Tuning a minibinder against a putative pre-16S rRNA nuclease

The surface covered by our binder ran across two helices, the loop between them and a neighboring strand, mixing nonpolar patches with charged side chains. It belonged to a putative pre-16S rRNA nuclease from Alphaproteobacteria, and the binder was a three-helix protein of 70 residues. Every structure and outcome here was computed, and none was measured.

Target sequence: MMINDSKQFREIIPLKNSIIGLDLGKKRIGVAVSDINQKVASPYLVIENKKFAEIVSIIQNIIVERNICAIIIGDPINMDGSIGPKSQSSKTFMNNLSKIVNIPILLWDERLSTVYAEKTLLEADLSRKKRKKIIDKIAASVILQGFLDFLNTS

Starting binder: MSAEEREEERYRVHVIQIFFYLEEAERRGEPLDPEEERLLRVVRRKKREYAKDPSFRDYIRAFAESYRRR

Here is the predicted structure of the unmutated complex.
């Protein structure tokens, strides 16, 4: 089930279940999982060099093992708010995934999530290559944490 | 909460997540290169400062428990 509105999404999520966060890349997908109280996101695994069917199989296993109630997919909208090729690819992925999994899926605006990680890495004088490596390892978790923070504001 | 306070919380969360990523790699026996060692020193210092705030200390504990359980 696809839902385009984060406020509607909040209303249908059970209170006591974990949530998956996904960071979609070309050759990898970062996966994060929340605690059962939906307060804390953490990196869970990275799926590398897998076809869609294998990716879905891995995600379905996580859904069962961790009692997942919802999936958040980062939406890489351009910083000016326009929709680029990466955002369109993410929508395509979400559409295909929604045909197979029966839990709610939301595209979540990730424009601010990685900016903060970049700041810390620049303070430590990391090269661009190393910054990307580190960001790729935590991006799914910081995206999901942004959504959890939204959930917990009222 | 102001936009500035939300930005600061998000920044602190990122620092904590980077810290535990690097610490866990080290615990698994993965050697850190010089850039990663610099980063670990930076984020370890920041984590120590952020832990002075009791509410954020609770976040750090919860994240560590969640992260290490996976």
């Amino acid at each position: 089930m696809m839902i385009n509105d984060s406020k509607q999404f909040r209303e249908i999520i059970p209170l006591k279940n974990s949530i998956i966060g996904l960071d979609l890349g070309k050759k990898r997908i970062g996966v994060a999982v929340s605690d059962i109280n939906q307060k804390v996101a953490s990196p869970y695994l990275v799926i590398e060099n897998k076809k869609f069917a294998e990716i879905v199989s891995i995600i379905q296993n996580i859904i069962v093992e961790r009692n997942i109630c919802a999936i958040i997919i980062g939406d890489p909208i351009n910083m000016d708010g326009s929709i680029g090729p990466k955002s369109q690819s993410s929508k395509t992925f979400m559409n295909n995934l929604s045909k197979i999994v029966n839990i709610p899926i939301l595209l979540w605006d990730e424009r601010l999530s990685t900016v903060y990680a970049e700041k810390t890495l620049l303070e430590a004088d990391l090269s661009r290559k190393k910054r990307k490596k580190i960001i790729d390892k935590i991006a799914a978790s910081v995206i999901l944490q942004g959504f959890l923070d939204f959930l917990n504001t009222s | 909460m102001s936009a500035e306070e939300r930005e600061e919380e998000r920044y602190r969360v990122h620092v904590i997540q980077i810290f535990f990523y690097l610490e866990e790699a080290e615990r698994r026996g993965e050697p850190l290169d010089p850039e990663e060692e610099r980063l670990l020193r930076v984020v370890r210092r920041k984590k120590r400062e952020y832990a002075k705030d009791p509410s954020f200390r609770d976040y750090i504990r919860a994240f560590a428990e969640s992260y290490r359980r996976r």

Each mutant was compared with the parent sequence, meaning the best design up to that point. Mutations always refer to the binder.

1. We begin with H14Y and R70Q, which left the modelled interface about as good as before. Tyrosine kept histidine's contacts, including a hydrogen bond to the backbone of target S113. Glutamine traded hydrogen bonds to the backbone of target P43 and Y44 for one to S42, so like seemed to replace like.

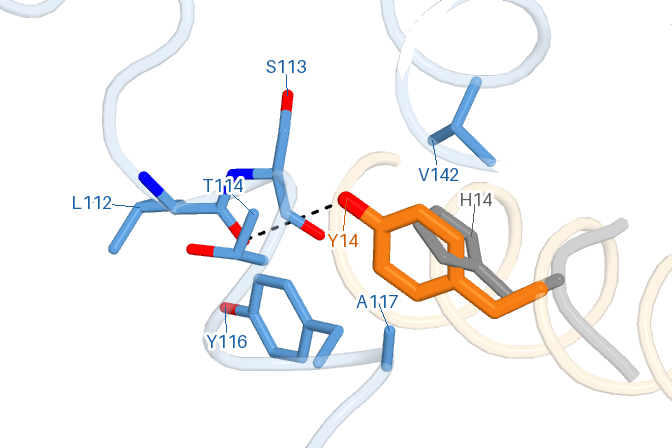
H14Y near target S113, Y116, A117 and V142, with the old side chain gray, the new one orange and target residues blue. Each close-up shows one of several predicted models, with close polar atoms joined by dashes; the text follows the consensus of the predictions, so the two can differ.

2. E7N with R70A was computed to be roughly neutral. Asparagine added a hydrogen bond to target Y116, while alanine gave up the bonds to target P43 and Y44. Gain and loss may have cancelled, or neither mattered much.

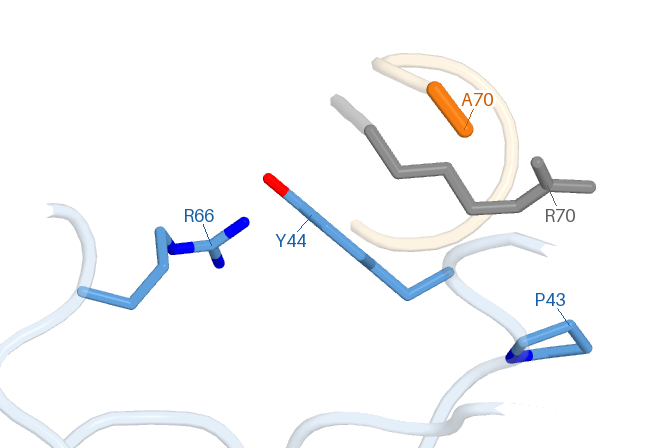
R70A beside target P43, Y44 and R66.

3. The mutant carrying L22Y and E35K was predicted to bind more weakly. Tyrosine gained packing against target I134, and lysine formed a salt bridge with target D125. However, the glutamate's hydrogen bonds to target S127 and its contact with K130 disappeared, possibly the greater loss.

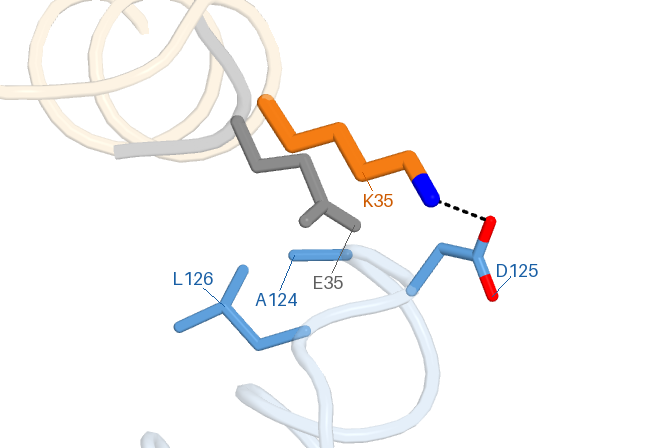
E35K near target A124, D125 and L126, with the old binder laid onto the new pose.

4. With D33S and F63A, the modelled interface deteriorated sharply. Serine lost the salt bridge to target K130, and alanine only grazed target V40, where the phenyl ring had covered V40, S42 and P43. Either loss could have been responsible.

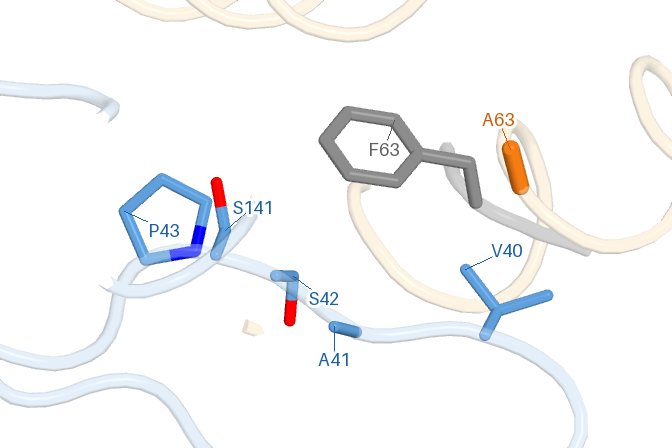
F63A beside target V40, S42 and P43.

5. V15S with E30I was computed to be favorable, and this mutant became the parent sequence. Valine had hardly reached target T120, whereas serine hydrogen-bonded to it. Position 30 made no lasting target contact either way. The new bond was a plausible cause, although the mutations were never separated and binder Q17 also rearranged its hydrogen bonds.

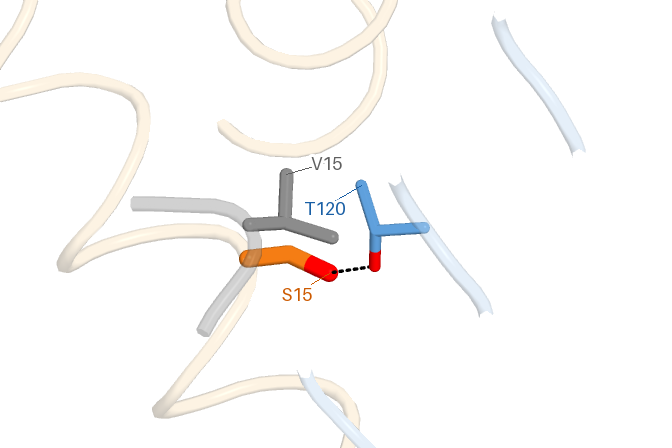
V15S next to target T120.

6. S66L, on its own, improved the modelled interface and was carried forward. Serine had offered a hydrogen bond to target S42, while leucine spread across target S34, D35, V40, A41 and S42. Burying this patch was apparently worth more than the polar contact.

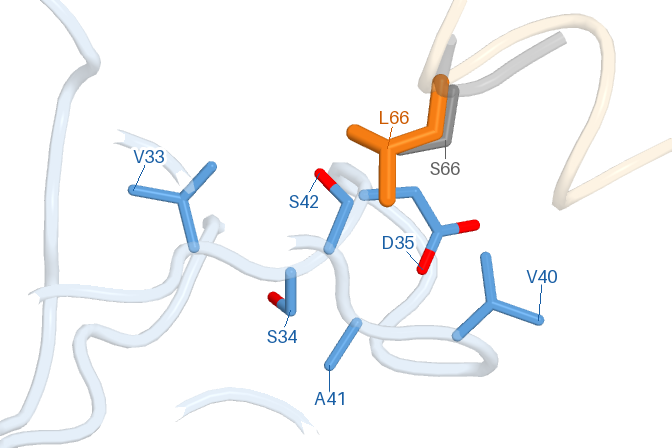
S66L among target S34, D35, V40, A41 and S42.

7. Next came H14R with R70Q, a mutant predicted to bind more tightly. Arginine kept contact with target Y116 and Q145 and reached D149 to form a salt bridge. Glutamine exchanged a bond to the backbone of target P43 for one to S42. Since R70Q had brought no gain alongside H14Y, the charge pair was the likelier explanation, though it was not isolated. Both mutations entered the parent sequence.

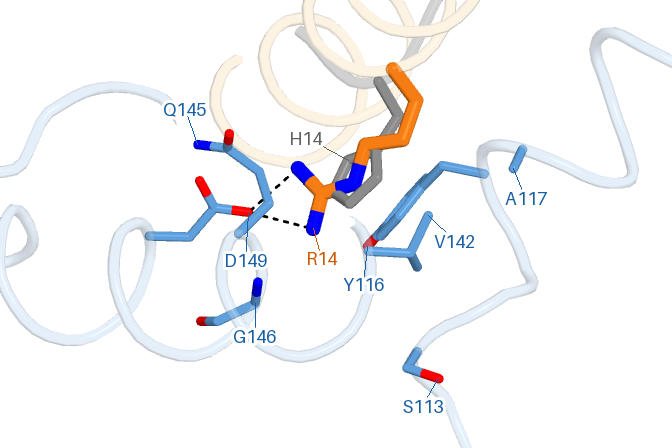
H14R near target Y116, A117, Q145 and D149.

8. V43L made no appreciable difference to predicted binding. Both side chains merely brushed target T120. Nearby, binder I18 gained packing, while binder L39 and V42 lost touch with target A124.

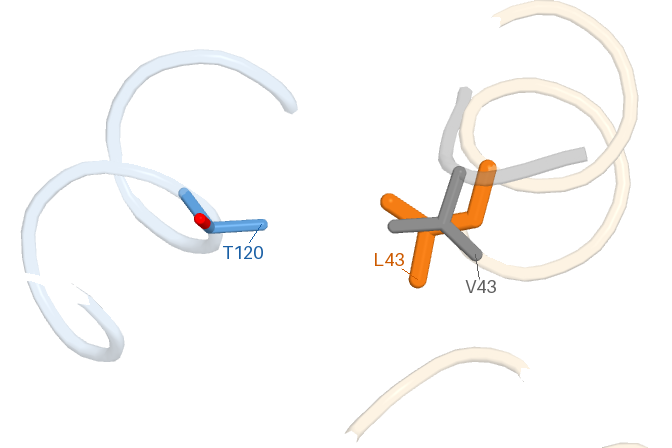
V43L next to target T120.

9. Q17I was computed to be about neutral. Glutamine's hydrogen bond to the backbone of target A41 and its contact with S141 gave way to packing against target I138 and Q145, seemingly an even trade.

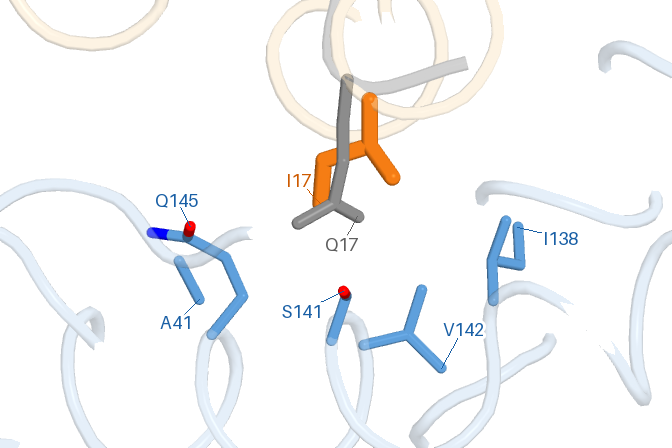
Q17I among target A41, I138, S141 and Q145.

10. Q17F with E36R was computed to be strongly unfavorable. The mutant could not be placed reliably on the target, so its contacts were unknown. Binder E36 had formed a salt bridge with target K130, which arginine might repel, and phenylalanine might have been too bulky for the glutamine's site.

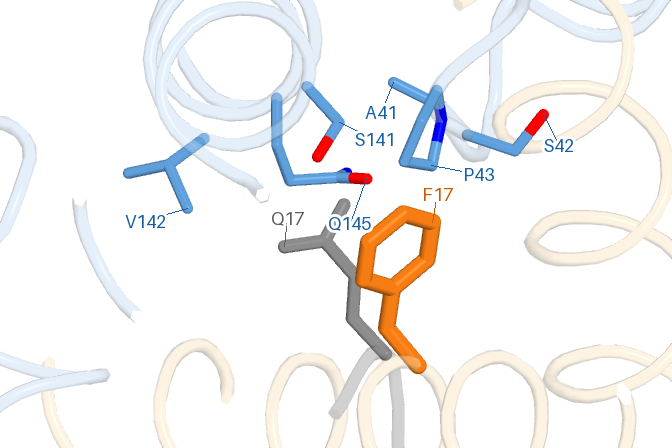
Q17F near target A41, S141 and Q145, with the mutant laid onto the earlier design's pose.

11. When Q17I was combined with Y21L, the modelled interface deteriorated greatly. The binder shifted: position 17 lost steady contact, and leucine lay against target V142, whereas tyrosine had rested on K137 and I138. Because Q17I alone had been tolerated, suspicion fell on Y21L or the combination.

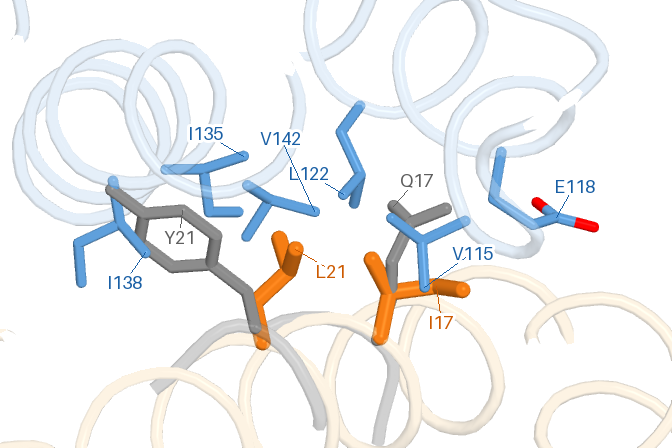
Q17I and Y21L with target I135, I138 and V142, the old binder laid onto the new pose.

12. The mutant with Y21L and V43L was predicted to bind far more weakly. Leucine 21 still touched target K137 and I138, and the other changes matched those of V43L alone, so the contacts did not explain the drop. As V43L had been neutral, the result pointed to the loss of tyrosine, perhaps of its broad ring.

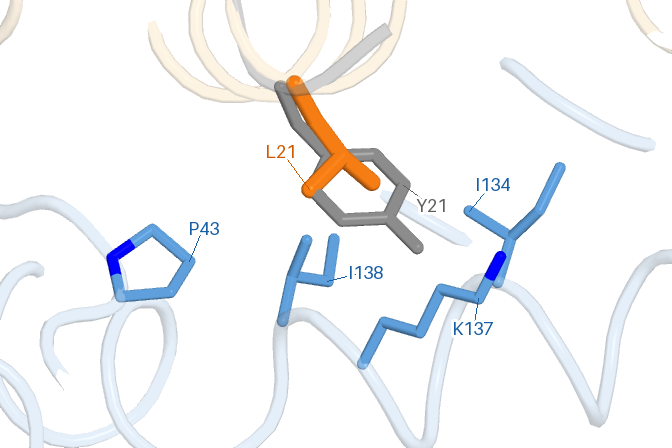
Y21L beside target I134, K137 and I138.

13. R68A left predicted binding essentially unchanged. Neither arginine nor alanine made a lasting contact with the target from this position on the third helix.

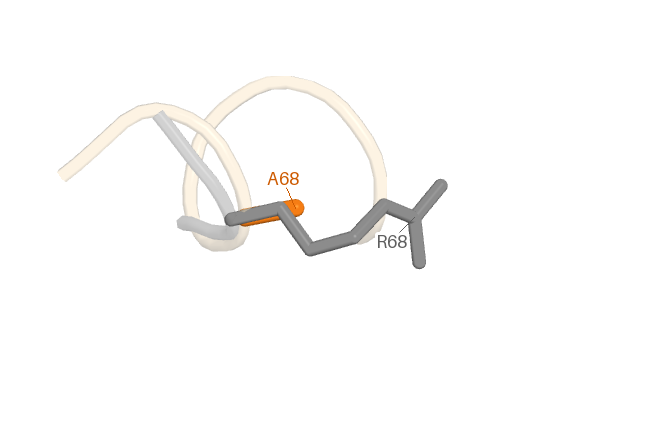
R68A, with no target residue close enough to be drawn.

14. Together, E7M and L39P were computed to be unfavorable. Methionine lost the hydrogen bond and most of the packing with target Y116. Proline lost contact with target L121 and may have distorted the second helix, where binder E35 no longer bonded to target S127. The two effects could not be separated.

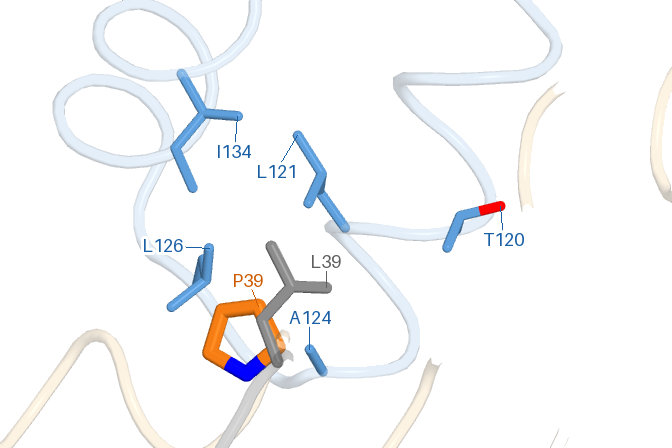
L39P near target L121, A124 and L126.

15. With Q17I and V42W, the modelled interface held about level. Isoleucine again swapped a hydrogen bond for packing. Tryptophan extended valine's contact with target A124 to E123, but binder K46 lost its salt bridge to that glutamate.

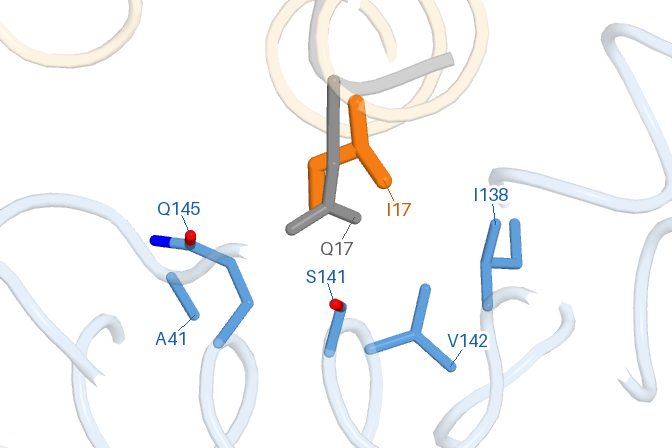
Q17I beside target A41, I138, S141 and Q145.

16. The single mutant V42W was predicted to bind about as tightly as the parent sequence. The ring again lay on target E123 and A124, while binder K46 lost its salt bridge and binder L39 its contact with A124. Extra bulk appeared to displace as much as it added.

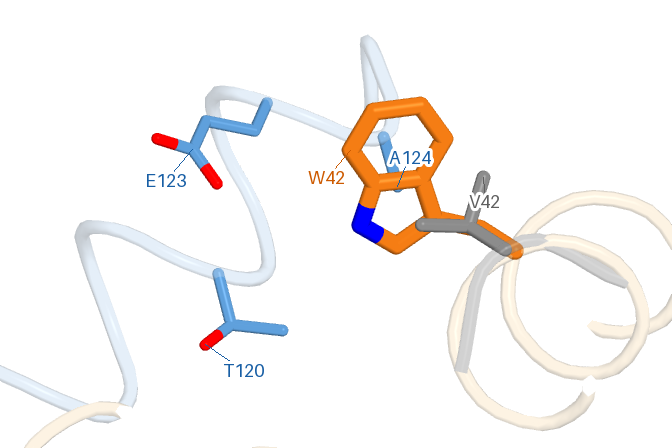
V42W next to target T120, E123 and A124.

17. R10K was computed to have little effect. Lysine, also long and positively charged, lay against target Y116 and D149 just as arginine had.

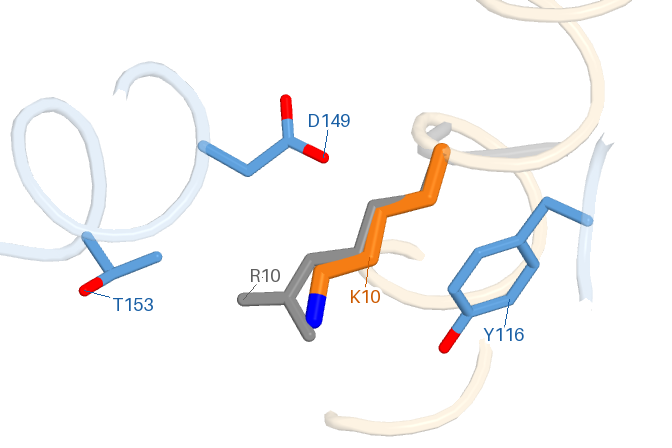
R10K near target Y116, D149 and T153.

The best design was therefore mutant 7, which carried H14R, V15S, E30I, S66L and R70Q. It was predicted to bind far more tightly than the starting binder, and its interface was modelled with confidence.

Final binder: MSAEEREEERYRVRSIQIFFYLEEAERRGIPLDPEEERLLRVVRRKKREYAKDPSFRDYIRAFAELYRRQ

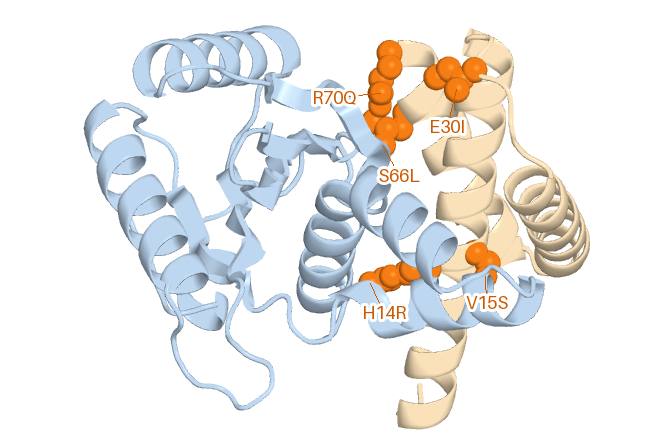
The final complex, with the target pale blue, the binder pale orange and side chains that differ from the start as orange spheres.

So what did this target want from a binder? On the first helix, the predictions favored tyrosine at 21 against target K137 and I138, arginine at 14 within reach of target D149, and a small hydrogen-bonding residue at 15 beside target T120. On the third helix, they favored large nonpolar side chains at 63 and 66 over the patch around target V40. In between, they favored acidic residues at 33, 35 and 36 facing target S127 and K130, and leucine at 39. Of these preferences, only leucine at 66 was shown by a single mutation, and the rest were inferred from pairs.

The changes to avoid, on the same paired evidence, were reversing those acidic charges, replacing the rings at 21 or 63 with smaller side chains, and placing proline in the second helix or phenylalanine at 17. The substitutions tried alone at binder positions 10, 17, 42, 43 and 68 were tolerated but brought no predicted gain.